Substitutions in a minibinder against the copper chaperone PCu(A)C

The target was the copper chaperone PCu(A)C from Hyphomicrobiales: MRNFIRILAASAALVYSSTAFAHEFSVGDIVINHPWTRATSPAAKVGGGYFEAVNNGTVDDRLVGASSPAASRVEIHKMEMADGIMKMRPVPDGMAIAGGDKIELAPGGYHLMLIDLTEPIREGDMVPVTLQFEMAGSVEVELVAGALGQAQSDHQGGSALSHDGED

The starting design was a minibinder of 69 residues: QKEFKISIANIYFILQEFNPELKKLIKKNPLKLEEIGKNEYILKVGDKTYRITVKVFKDYDLEMKIEEQ

Co-folded model of the target and the binder:
């Protein structure tokens, strides 16, 4: 066996684009931007997942599913408001992304639901999620967990969890 | 195996993400959310009070009605 293998391994490591700055991920012609979540209270069993996906190609695609080791299952849901009633529904057919177009998963609209969390999500956590696209295939992204929301009952008597909300 | 339960913490999360007017009110005022029955809640925020009822079809397939009192 030659020392050539060690040289190739070093070259492969140099080709590795470290994911240390990976708020941007890609698979085929799909680019995923700003994947994030929110810290959960200790009692919560669900989390949200949010991001933008841009189809830079000409072939239509579809976000058809997701999974995560952080939850028993991940579903695509949408929120909508009609006649003073908020409706939250699963979206079993997923979300179409035409070539040259984009989709956004954001609070108050489409979102990932991480269902039956294995443990609470903490501020600063990197939550791995595998997204499944019909044409482009699968990609693992990391949701960056921001501060717990404005729920006063979850941290009454303490405000240190979110120093000015900078993270 | 378990009956589906939406915790009060999850109700806070949904309210903050769902209603822009309520989100603004929650950010600026102390709030109190109290369960008054199965899937029924009273939300007090600032000088406003809301009754919240949740109809669950399956897990997180649901409808939430928010009525100012």

All structures and effects on binding below were computed, so they are plausible estimates and not measurements.

Trial 1 made F13S in the binder's first helix, where Phe13 lay against the target's Arg38. With F13S, the predicted affinity for the target stayed about where it was. Ser13 held no steady contact, and the binder shifted on the target. The ring's contact with Arg38 was apparently worth little, or the shift made up for it. The starting design remained the running best.

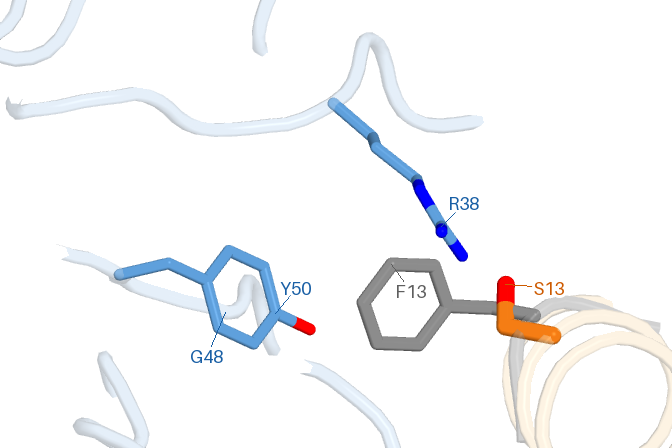
F13S near target Arg38, Gly48 and Tyr50, with the old side chain in gray, the new one in orange and target residues in blue. These views use one predicted model apiece and draw its polar contacts as dashes; the text goes by what most predictions agree on, which may be fewer bonds.

Trial 2 made A9S in the same helix, where Ala9 only grazed the target's Ser41. Versus the running best, A9S was predicted to bind about equally well. The pose moved, leaving Ser9 brushing target Ala44, Lys45 and Val46 and bringing binder Phe13 onto target Gly48 and Met113. The added hydroxyl probably touched too lightly to matter, and it was not kept.

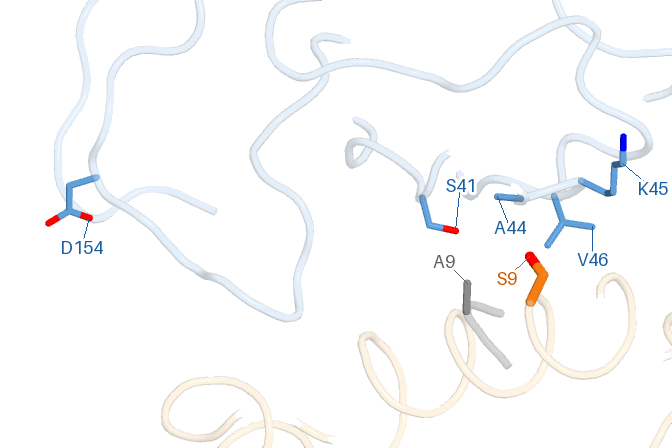
A9S near target Ser41, Ala44, Lys45 and Val46.

Trial 3 made E63D in the binder's fourth strand. Glu63 rested against target Ile85, Lys87 and Arg89 and formed a salt bridge with that arginine. For E63D, the model expected binding to rise. Asp63 kept the salt bridge and the contacts with Ile85 and Lys87, but no longer packed against Arg89. The binder resettled, and its Phe18 reached target Pro107. Aspartate offers the same charge on a shorter, less flexible side chain, which may have held the ion pair in a better overall fit. E63D was carried forward in the new running best.

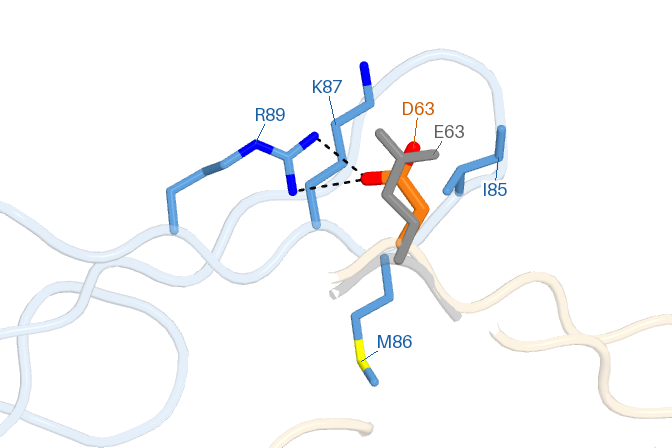
E63D beside target Ile85, Met86, Lys87 and Arg89.

Trial 4 made K27A in the binder's second helix, where Lys27 leaned on target Gln150. The predicted verdict was that K27A destabilized binding. Ala27 had no steady partner, and the pose changed. Binder Phe18 left target Met88, Pro107 and His111 for Met81, while binder Tyr60 picked up Met88. Losing the Gln150 contact may have mattered in this pose, though its effect could not be separated from the wider rearrangement. Lys27 was retained.

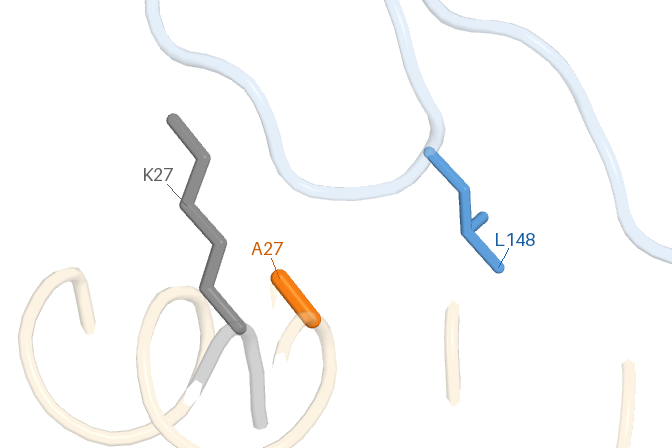
K27A near target Leu148, with the old binder laid onto the new pose.

Trial 5 made D61E in the fourth strand, where Asp61 formed a salt bridge with target Arg89 and touched Pro90. With D61E, the computed affinity was essentially unchanged. Glu61 lay against both target residues but lacked the salt bridge. The added packing may have offset that loss, with binder Asp63 still available to pair with the arginine. The substitution was set aside.

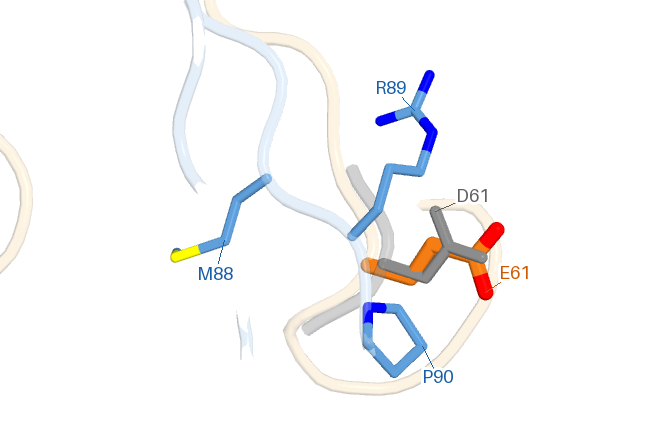
D61E beside target Met88, Arg89 and Pro90.

Trial 6 made L62K in the same strand. The side chain of Leu62 sat against target Met88, and the residue made backbone hydrogen bonds with Met88 and Arg89. Versus the running best, L62K was predicted to bind far worse. The binder could no longer be placed reliably on the target, so no new contacts could be read. A likely cause was the cost of burying a charge against methionine, just where the binder's strand paired with the target's, although damage to the binder's own fold was also possible. Leu62 stayed.

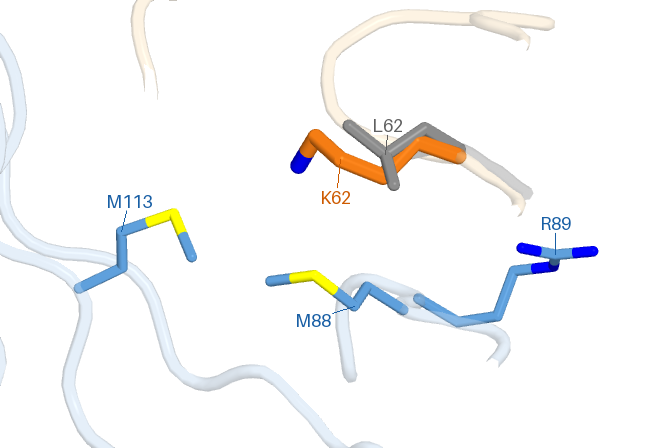
L62K with target Met88, Arg89 and Met113.

Trial 7 made Y60W in the loop before the fourth strand, where Tyr60 nestled against target Val46, Met113 and Ile115. For Y60W, the model expected binding to hold. Trp60 touched Val46, Met88 and Met113. As the pose shifted, binder Ile14, Glu17 and Phe18 gained target Met86, Met79 and Met81, respectively, while Glu17 lost its hydrogen bond to target Tyr50 and Phe18 left Met88 and Pro107. One large aromatic ring seemed to cover this hydrophobic patch about as well as another. The running best kept Tyr60.

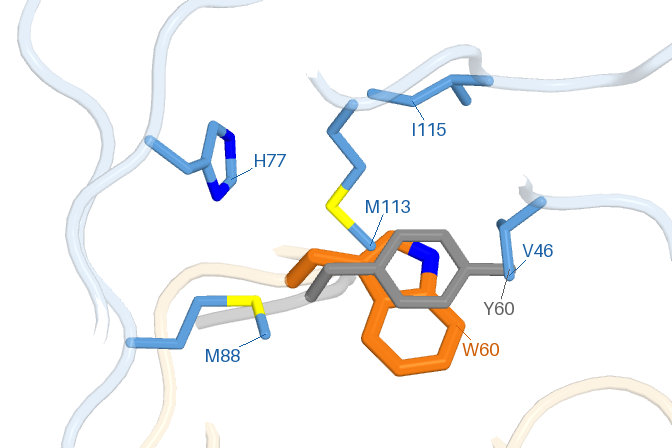
Y60W among target Val46, His77, Met88, Met113 and Ile115.

Trial 8 made I8W in the first helix, where Ile8 had no lasting contact with the target. The computed verdict on I8W was neutral for binding. Trp8 found no partner either, although binder Ile66 gained a backbone hydrogen bond with target Gly84. Extra bulk presumably offered little where it did not engage the target, and it was not adopted.

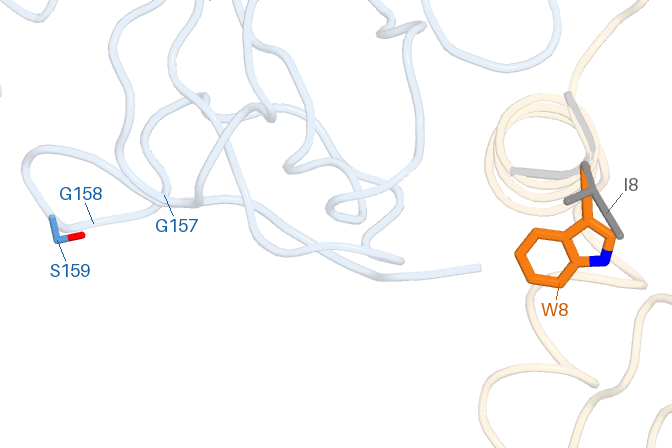
I8W with target Gly157, Gly158 and Ser159.

Trial 9 made N10Y in the first helix. Asn10 touched target Lys45 and Val46 and hydrogen bonded to the backbone of Lys45. With N10Y, the modelled affinity remained much the same. Tyr10 lost the hydrogen bond and lay against Val46 and Met113. In the altered pose, binder Phe13 moved from target Val46 to Gly48, Ile14 moved from target Met88 to Met79 and Met86, and Ala9 left target Ala43. This looked like an even exchange of contacts, and Asn10 was kept.

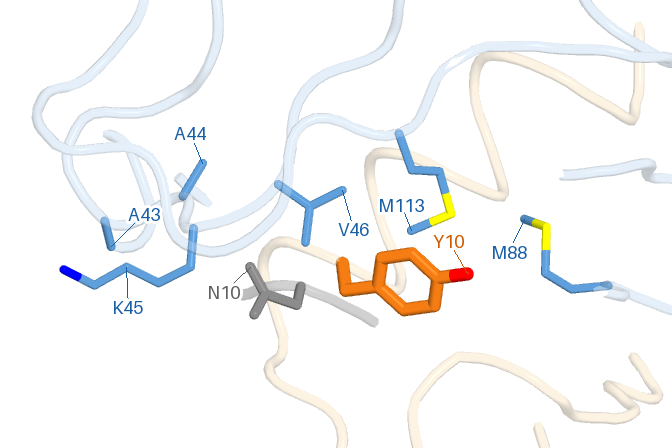
N10Y near target Lys45, Val46, Met88 and Met113.

Trial 10 made N19E in the loop after the first helix, where Asn19 just reached target Met86. Versus the running best, N19E was expected to bind about as well. Glu19 skimmed target Met81 and formed no salt bridge, which may explain why the charge brought nothing. Binder Phe13 and Glu17 gained target Gly48 and Met79, respectively, and Phe18 swapped partners as it had in trial 4. That swap alone was therefore unlikely to explain the earlier loss. N19E was not kept.

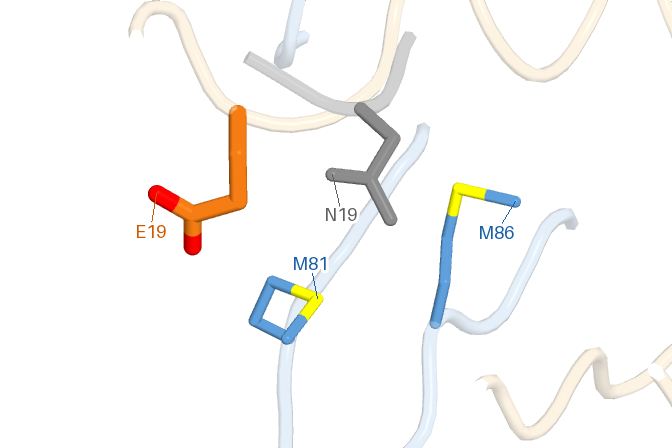
N19E near target Met81 and Met86.

Trial 11 made Q16L in the first helix, where Gln16 made glancing contact with target Gln150. For Q16L, the model expected no real change in binding. Leu16 had no stable contact, while binder Phe18 added one with target Met86. The leucine apparently found no hydrophobic surface to cover, and the running best stood.

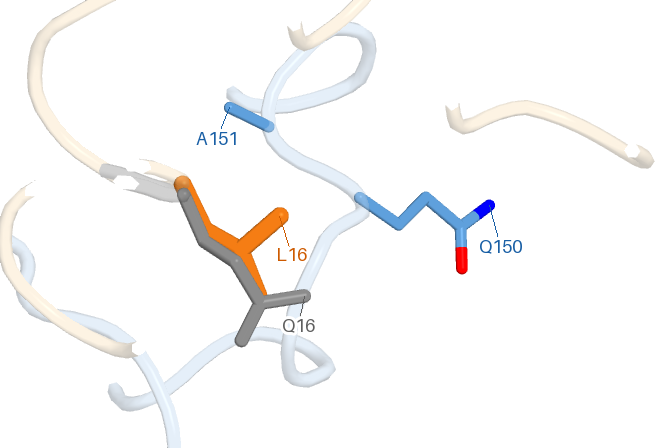
Q16L near target Gln150 and Ala151.

Trial 12 made Y60V, replacing the loop tyrosine that lay on target Val46, Met113 and Ile115. The prediction classed Y60V as destabilizing for binding. Val60 kept Ile115 and touched His77, but lost Val46 and Met113. The binder shifted, its Glu17 losing the hydrogen bond to target Tyr50 and its Phe18 leaving target Met88 and Pro107. Those two residues had lost the same contacts with tryptophan at no apparent cost, so the likelier cause was that valine was too small to span the patch that both rings covered. Tyr60 stayed.

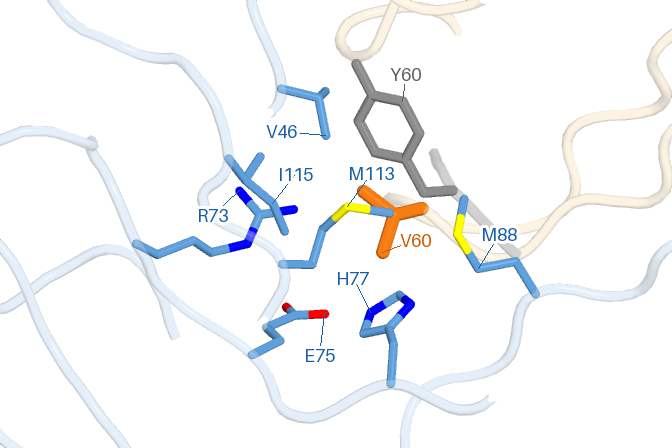
Y60V among target Val46, His77, Met88, Met113 and Ile115.

Trial 13 made L31F in the binder's first strand, where Leu31 had no consistent contact with the target. With L31F, the predicted affinity rose. Phe31 settled against target Ala151 and Leu161, and binder Ile66 gained a backbone hydrogen bond with target Gly84. That bond had also appeared with the neutral I8W, so the gain more probably came from the larger ring reaching nonpolar surface that leucine had missed. L31F joined E63D in the running best.

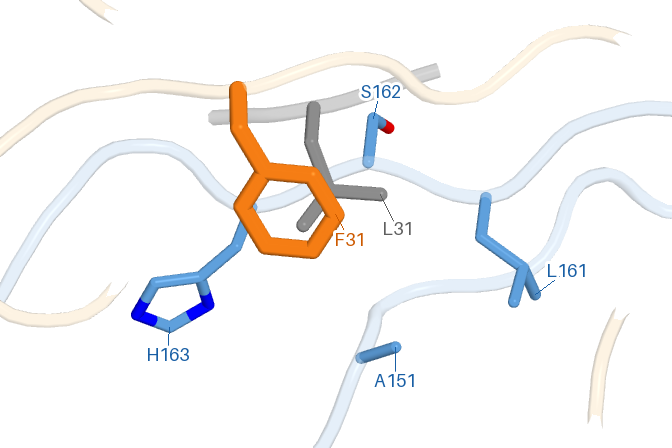
L31F near target Ala151, Leu161, Ser162 and His163.

Trial 14 made Q16R in the first helix, where Gln16 now had no steady target contact. Versus the running best, Q16R was predicted to bind similarly. Arg16 hydrogen bonded to the backbone of target Leu148, and binder Ile66 came against target Met86. A hydrogen bond from a long, flexible side chain may barely have repaid the cost of ordering it and displacing water. The substitution was left out.

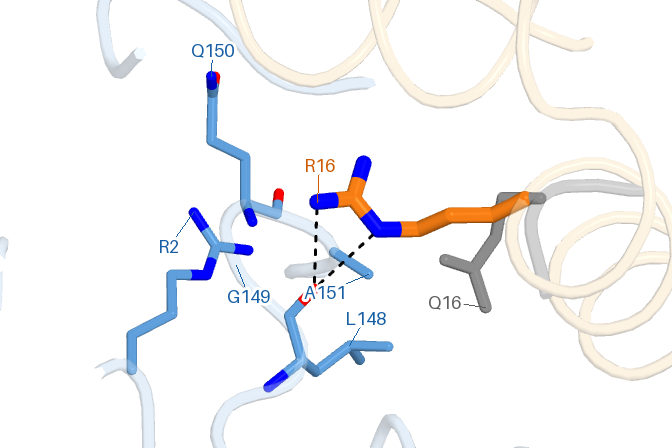
Q16R near target Leu148, Gly149, Gln150 and Ala151.

Trial 15 made K27A again, this time in the E63D/L31F design, where Lys27 had no regular partner on the target. For K27A, the model expected binding to hold. Ala27 made a backbone hydrogen bond to target Gln150. Unlike in trial 4, there was no side-chain contact to lose, which suggested that the value of the lysine depended on the surrounding design. The running best was unchanged.

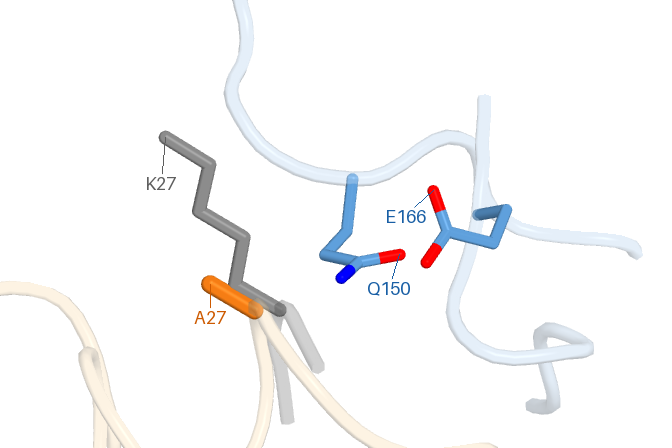
K27A near target Gln150 and Glu166.

Trial 16 made F18S at the end of the first helix, where Phe18 sat among target Tyr50, Met79, Met88, His111 and Met113. The modelled verdict was that F18S destabilized binding. Ser18 touched only Met79 and Met86, and neighbouring binder Glu17 lost its packing against target Arg38 and Tyr50. A small polar side chain probably could not fill a site lined with methionines and aromatic rings. Phe18 was retained.

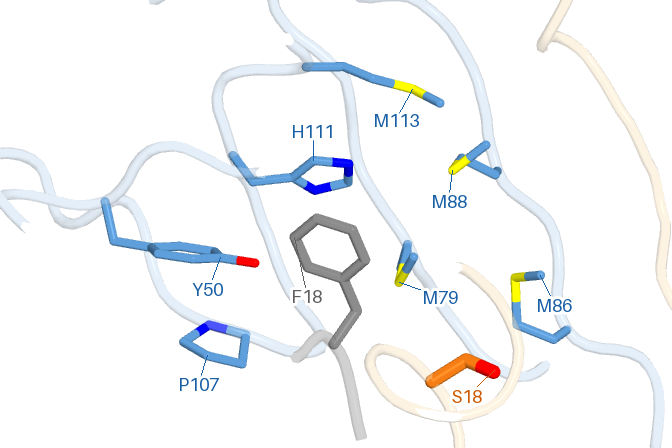
F18S among target Tyr50, Met79, Met86, Met88, His111 and Met113.

The best design overall carried L31F/E63D. It had a confidently modelled interface and was predicted to bind far better than the starting design.

Its sequence was: QKEFKISIANIYFILQEFNPELKKLIKKNPFKLEEIGKNEYILKVGDKTYRITVKVFKDYDLDMKIEEQ

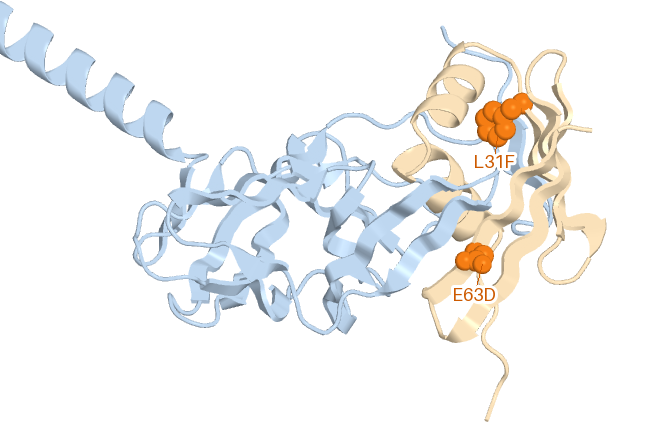
The whole final complex, with the target in pale blue, the binder in pale orange and the L31F/E63D side chains as orange spheres.

Taken together, the predictions favored a binder that paired a strand with the target's Gly84 to Arg89 stretch, through backbone hydrogen bonds from binder Leu62, Met64 and Ile66. Position 62 suited a hydrophobic side chain against target Met88. Acidic binder residues around it met the target's arginines, Asp59 pairing with Arg73 and both Asp61 and Asp63 with Arg89. The shorter acid was preferred at 63, whereas either served at 61.

The predictions also favored large aromatic side chains on the target's nonpolar patches: binder Phe18 in the methionine-rich site beside target Tyr50, tyrosine or tryptophan at 60 over target Val46 and Met113, and Phe31 against target Ala151 and Leu161. The substitutions tried at binder positions 8, 9, 10, 13, 16 and 19 made little predicted difference. The changes to avoid, by these predictions, were shrinking the rings at 18 or 60, removing Lys27 where it rested on target Gln150, and above all putting lysine in place of Leu62.